Q: The target is a carboxypeptidase regulatory-like domain-containing protein from Bacteroidota.

Target sequence: MKRSVYYFLFVLLLFLLSCQKYESQIKGKVTYIALDNSNAYPAFGAVMEKLLVKDDKTEKISAVSVDTNGNYLFEYVTAGQWKIKGTFTSGDTIYEGVSDLIQTNGEDVKTIDLILHFKDTIANE

Starting minibinder: NQDDGPPSSFQRAAIEALAKKIAKILKENGLKDKAEDVTKIFHKIFPSKRKTEYFKELLYMFILEDD

Predicted structure:
Amino acid sequence: MKRSVYYFLFVLLLFLLSCQKYESQIKGKVTYIALDNSNAYPAFGAVMEKLLVKDDKTEKISAVSVDTNGNYLFEYVTAGQWKIKGTFTSGDTIYEGVSDLIQTNGEDVKTIDLILHFKDTIANE
Amino acid sequence: NQDDGPPSSFQRAAIEALAKKIAKILKENGLKDKAEDVTKIFHKIFPSKRKTEYFKELLYMFILEDD
């Protein structure tokens, strides 16, 4: 095998060994506890944020919406520590929830259900 | 359609190397707060949602590791 092809194959191997796996998924069901009747309903249209966690610091990486069945999916996630934050607005009322810490290995599927509770109201002034 | 599939193995290696170098520069110059601006520049150059999310994920991972 010629030396230049050997170099090319060696460089390719180094790239493959250094890349992060991006095959974890985080998914689940999201409900909210309605302020007026304390019943749980699917949080259709809630915004779910994927938060990267390190040593008590968090950073929002991406967001997805909850579907009509109350489900969300983060289809591509690297290995790491994460939290999922959900925010749902119904009229002037804001509901929120944050998951416990989630550990991914780059290849696993984590099912994380979330219950959103009253957080605040939007000012009308 | 702006939503491509996940980056290839070659693209992931290149993006990881870039994110690592940029994170080092930002940390060494006290510019960690510019990570979002850098991510926007990356997206302008590579208008792919999946590649940009992968870049951002690694950029912040490397920025946050200095503790």

A: All structures and binding effects here are computed, not measured, and may be mistaken.

Q: The first mutant is Glu57Lys, in the binder's third helix. Glu57 forms a salt bridge with target Lys50, hydrogen-bonds to Thr78 and its backbone, and rests against Ile61 and Trp82. What happens?

A: The change is computed to be strongly unfavorable. No reliable binding pose emerges, plausibly because a positive charge now faces target Lys50.

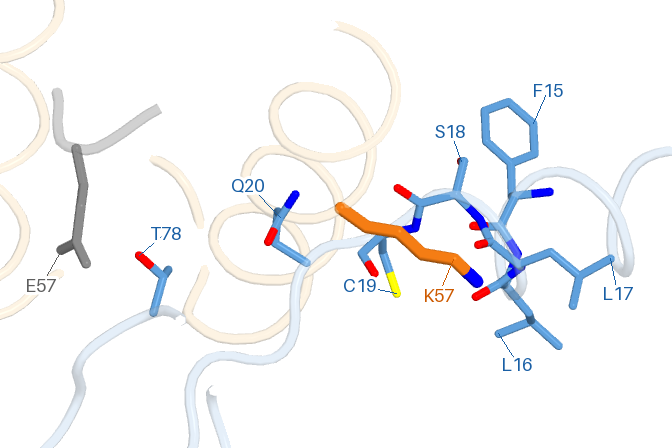
Glu57Lys overlaid on the baseline pose, with the old side chain gray, the new one orange, and target residues including Gln20 and Thr78 blue. Here and below, any dashes link polar atoms that lie close in one sampled model; the description keeps to bonds found in a majority of the models.

Q: What about Leu64Gly? This leucine ends helix 3 and touches target Lys54 and Lys57.

A: It is computed to be very unfavorable, leaving the binder's placement uncertain. Glycine offers no side chain to the lysines' hydrocarbon stems and may also loosen the helix.

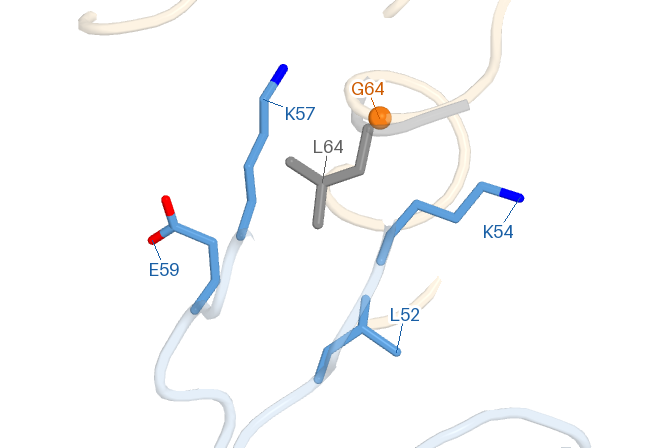
Leu64Gly on the baseline pose, with target Leu52, Lys54, Lys57 and Glu59.

Q: Glu57Trp replaces the glutamate that links to target Lys50 and Thr78. How does it fare?

A: The computed effect is highly unfavorable, with no dependable pose. Tryptophan cannot form the salt bridge and is probably too bulky here.

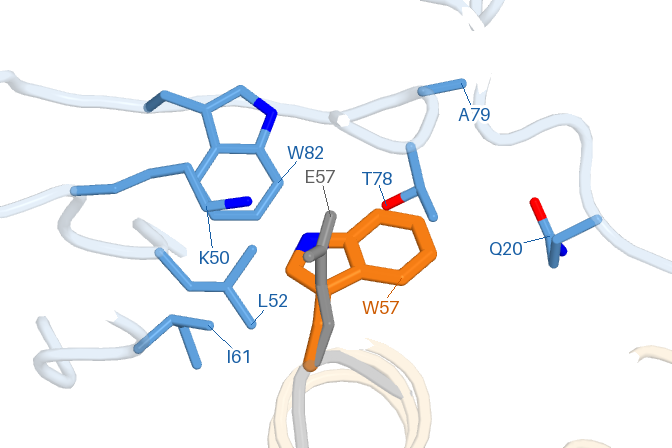
Glu57Trp on the baseline pose, with target Lys50, Ile61, Thr78 and Trp82.

Q: Binder Tyr54, in helix 3, touches target Gln20, Tyr22 and Thr78 and hydrogen-bonds to the Gln20 backbone. What does Tyr54Asp do?

A: It is computed to be sharply unfavorable. The binder has no clear placement, perhaps because a short, charged group cannot cover the surface the ring does.

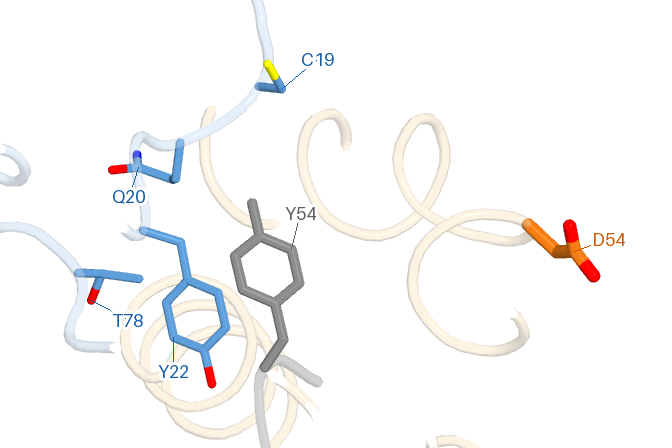
Tyr54Asp on the baseline pose, with target Gln20, Tyr22 and Thr78.

Q: And Tyr60Trp, where the helix 3 tyrosine lies against target Glu59 and Ile61?

A: This mutant is computed to be strongly unfavorable and yields no trustworthy pose. The larger ring may not fit where tyrosine does.

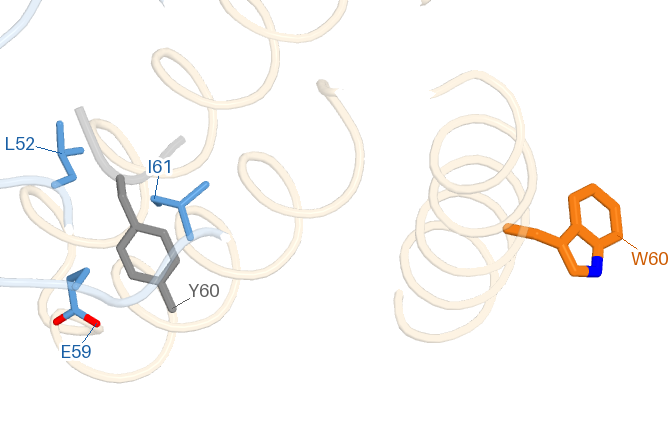
Tyr60Trp on the baseline pose, with target Leu52, Glu59 and Ile61.

Q: Glu57Asp shortens the side chain that meets target Lys50, Ile61, Thr78 and Trp82. What follows?

A: It is computed to be strongly favorable and becomes the baseline. Aspartate gives up Ile61 but keeps the salt bridge, both Thr78 hydrogen bonds and the Trp82 contact.

The pose shifts: binder Arg50 pairs with target Glu23, and binder Lys49 and Glu53 reach target Tyr76. Binder Pro6, Glu16 and Glu53 let go of target Tyr76, Gln20 and Ser62, respectively. The shorter acid seems to seat the helix better while preserving its polar anchor.

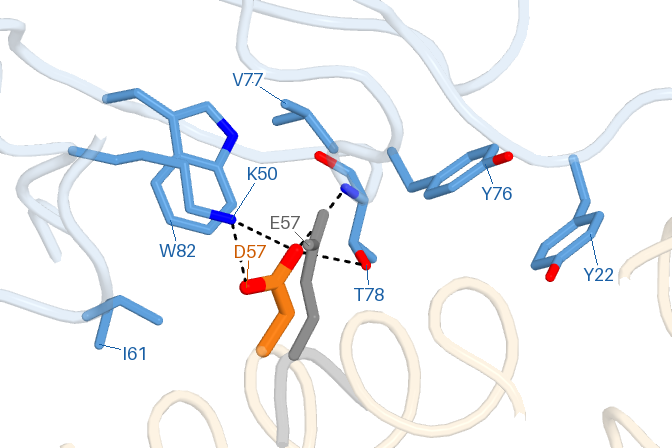
Glu57Asp, with target Lys50, Ile61, Tyr76, Thr78 and Trp82.

Q: In this baseline, binder Tyr54 touches target Tyr22 and Thr78. What about Tyr54Arg?

A: Arginine is computed to be very unfavorable, and no convincing pose results. A flexible, charged chain is probably a poor substitute for an aromatic ring.

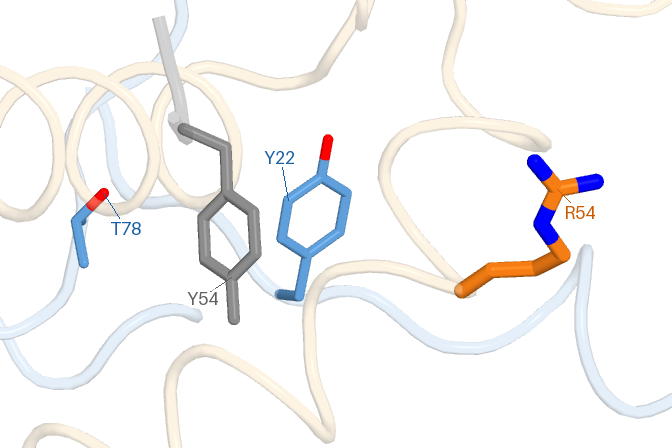
Tyr54Arg on the baseline pose, with target Tyr22 and Thr78.

Q: How does Tyr60Arg do, replacing the ring beside target Glu59 and Ile61?

A: The change is computed to be highly unfavorable, and the binding arrangement is uncertain. Arginine could pair with Glu59 in principle, but losing the tyrosine's fit apparently matters more.

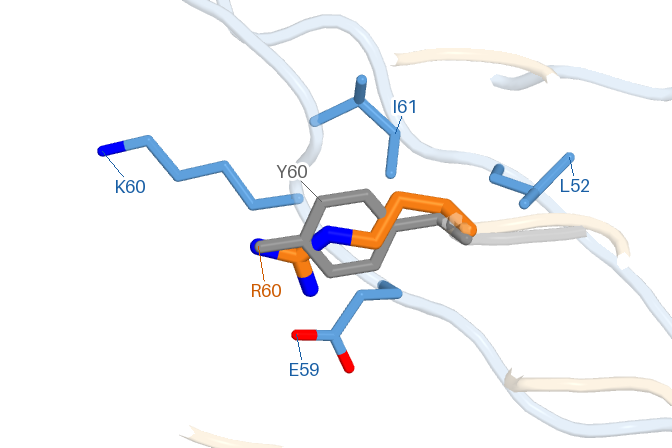
Tyr60Arg on the baseline pose, with target Glu59, Lys60 and Ile61.

Q: Glu53Asn alters a helix 3 residue resting on target Tyr76. What is the result?

A: It is computed to be strongly unfavorable, without a reliable pose. Asparagine is shorter, uncharged and less suited to helices, any of which could contribute.

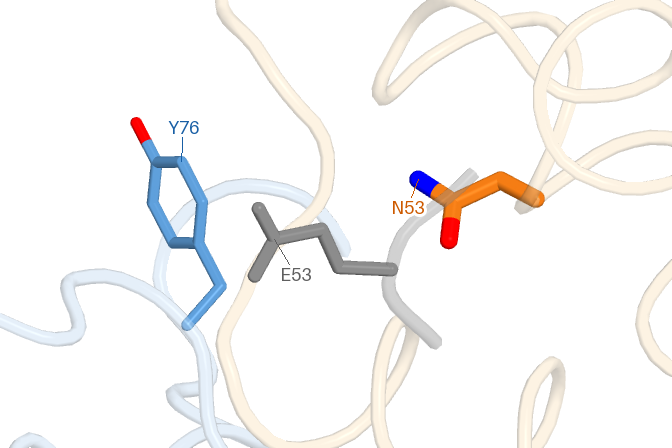
Glu53Asn on the baseline pose, with target Tyr76.

Q: Binder Pro7, in the loop before helix 1, touches target Tyr22. What does Pro7Met do?

A: This change is computed to be favorable, so it joins Glu57Asp in the baseline. The methionine makes no consistent contact with the target, so the contacts do not explain the gain.

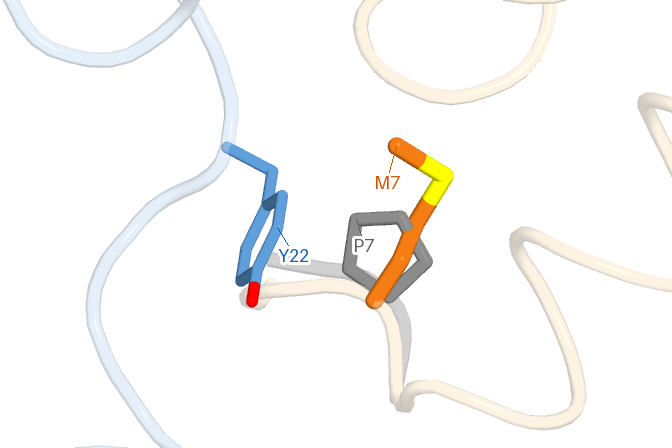
Pro7Met, with target Tyr22.

Q: What of Glu65Leu, in the loop after helix 3, where the glutamate leans on target Lys54?

A: It is computed to be unfavorable. Leucine only grazes Lys54, and binder Leu64 loses its backbone hydrogen bond to target Lys57. An acid may suit these lysine-rich surroundings better.

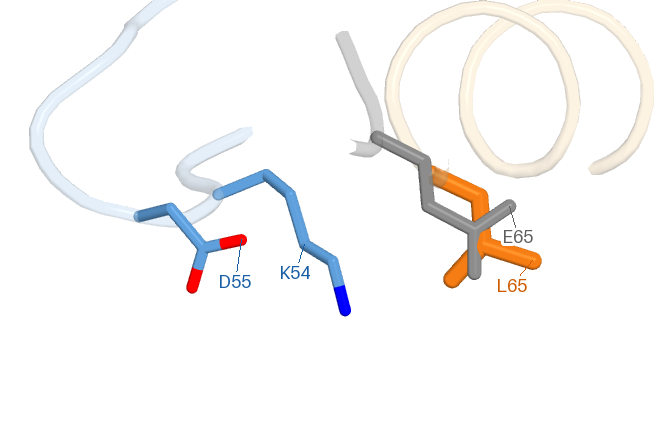
Glu65Leu, with target Lys54 and Asp55.

Q: In the same loop, binder Asp66 forms a salt bridge with target Lys57. It also touches target Asp55, making a backbone hydrogen bond despite their like charges. And Asp66Glu?

A: The effect is computed to be about neutral, and the baseline keeps Asp66. Glutamate stays against Asp55 but loses the salt bridge and hydrogen bond, suggesting that these add little.

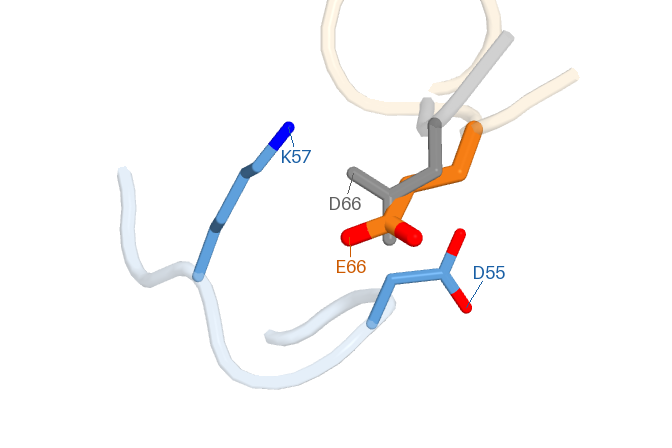
Asp66Glu, with target Asp55 and Lys57.

Q: Arg50Phe replaces a helix 3 arginine that pairs with target Glu23 and touches Tyr76. How does it compare?

A: Phenylalanine is computed to be unfavorable. It contacts target Tyr22, Glu23 and Tyr76, while binder Pro6 gains target Gln20 and Tyr22, and binder Arg12 trades Tyr22 for a hydrogen bond to the target's Lys21 backbone. These additions apparently cannot repay the lost salt bridge.

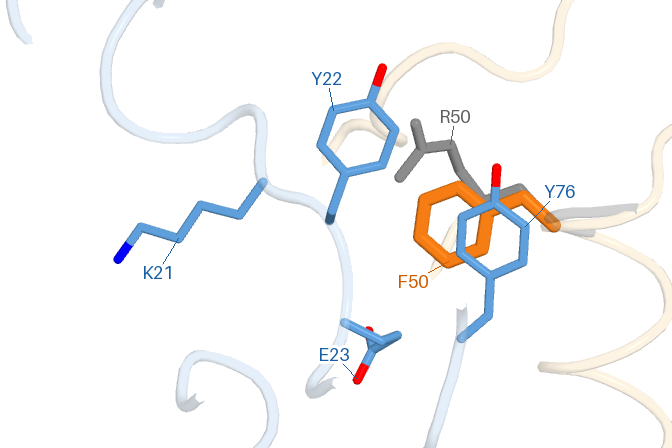
Arg50Phe, with target Lys21, Tyr22, Glu23 and Tyr76.

Q: What about Glu53Trp, at the glutamate lying against target Tyr76?

A: It is computed to be very unfavorable. Tryptophan still touches Tyr76, so the contacts offer no explanation. Since asparagine also fares badly, the negative charge may matter.

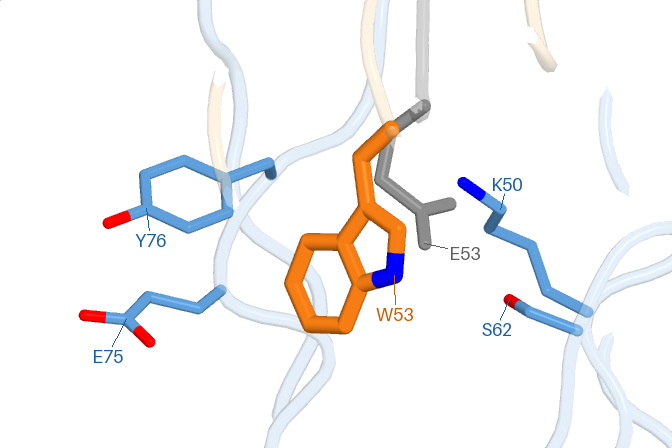
Glu53Trp, with target Lys50, Ser62, Glu75 and Tyr76.

Q: Tyr60Leu puts an aliphatic chain where the ring meets target Glu59 and Ile61. What happens?

A: The mutant is computed to be strongly unfavorable. Both contacts persist, but the backbone hydrogen bond from binder Leu64 to target Lys57 disappears. Hydrophobicity alone seems insufficient, and tyrosine's shape may help position the helix end.

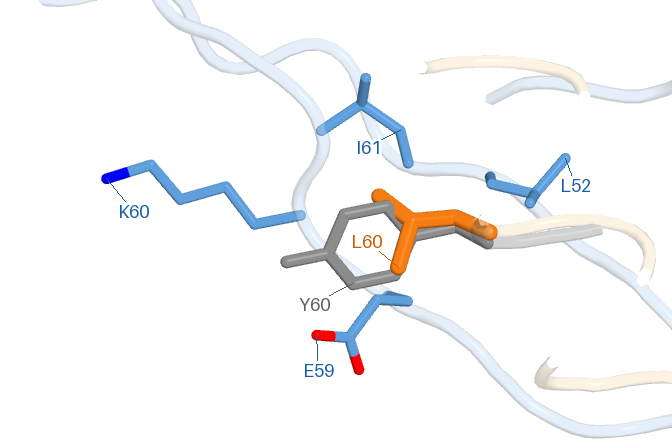
Tyr60Leu, with target Leu52, Glu59 and Ile61.

Q: Binder Tyr54 now touches just target Thr78. What does Tyr54Phe do?

A: It is computed to be roughly neutral, so tyrosine stays. Phenylalanine keeps the Thr78 contact. Taken with the aspartate and arginine mutants, this suggests that the ring matters and the hydroxyl is dispensable.

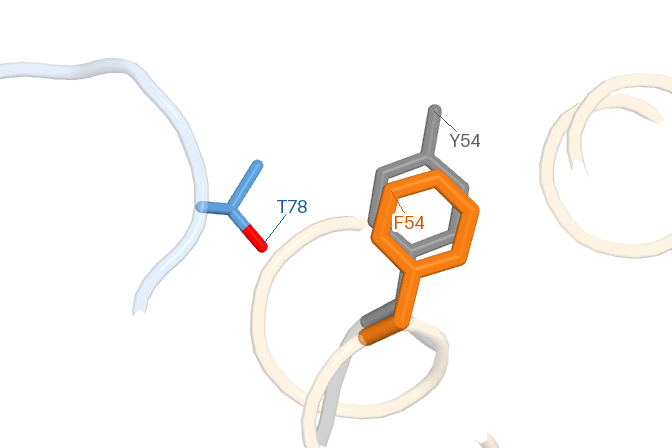
Tyr54Phe, with target Thr78.

Q: And Lys49Met, at a helix 3 lysine that rests on target Tyr76?

A: The computed result is essentially unchanged, and the baseline retains lysine. Methionine also lies against Tyr76, so this contact probably depends on a long side chain more than on charge.

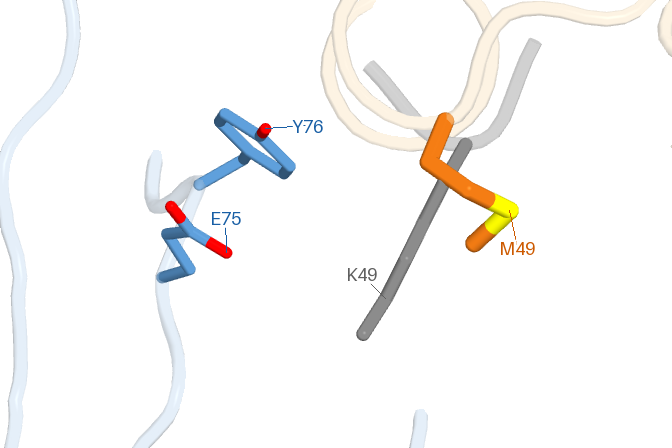
Lys49Met, with target Glu75 and Tyr76.

Q: Asp57Gln replaces the acid that pairs with target Lys50, hydrogen-bonds to Thr78 and touches Trp82. How does it fare?

A: Glutamine is computed to be unfavorable. It hydrogen-bonds to target Lys50 and the backbones of Tyr76 and Thr78, and touches Val77, Thr78 and Trp82. Meanwhile, binder Met61 leaves target Leu52, Thr78 and Trp82 for Lys54. The likely costs are the lost charge pair and the displaced methionine.

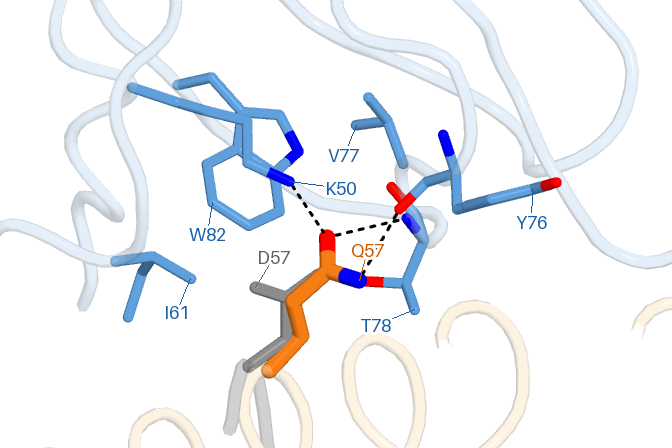
Asp57Gln, with target Lys50, Tyr76, Val77, Thr78 and Trp82.

Q: What does Tyr60Arg do now that the baseline carries Met7? The tyrosine still touches target Glu59 and Ile61.

A: Against this baseline it is computed to be unfavorable. Arginine forms a salt bridge with Glu59 and keeps Ile61, but binder Lys56 loses its hydrogen bond to the Ile61 backbone, and binder Leu64 shifts its packing from target Lys57 to Glu59. The new charge pair seems not to offset the missing ring and disturbed neighbors.

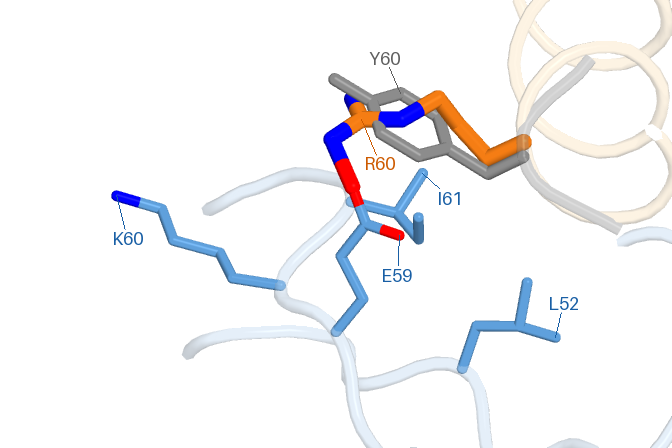
Tyr60Arg, with target Leu52, Glu59, Lys60 and Ile61.

Q: Which design is best overall?

A: It is Pro7Met+Glu57Asp, which is computed to be far more favorable than the start and has a confidently predicted interface.

Its sequence: NQDDGPMSSFQRAAIEALAKKIAKILKENGLKDKAEDVTKIFHKIFPSKRKTEYFKDLLYMFILEDD

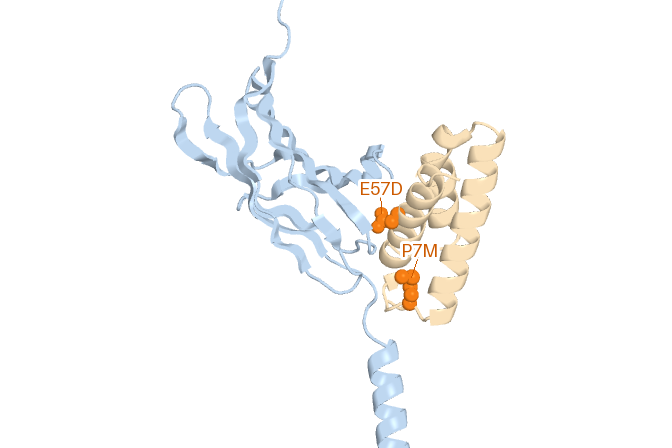
The whole final complex, with the target pale blue, the binder pale orange, and the Pro7Met+Glu57Asp side chains as orange spheres.

Q: What does this target want from a binder?

A: The predictions favor an interface carried by helix 3, anchored by a short acid at binder position 57 that meets target Lys50 and Thr78. Around it, they favor tyrosine or phenylalanine at 54 against target Thr78, tyrosine at 60 against target Glu59 and Ile61, and leucine over glycine at 64 beside the target's lysines. Binder Met61 covers target Leu52, Thr78 and Trp82, though no mutant tests it directly.

They also favor keeping binder Arg50 paired with target Glu23, and glutamates at binder positions 53 and 65. Methionine at 7 helps for unclear reasons, while 49 tolerates methionine and 66 glutamate. The changes to avoid, by these predictions, are neutralizing or reversing the charge at 57, putting a charge at 54, replacing Tyr60, and trading the charged residues at 50, 53 or 65 for hydrophobic ones.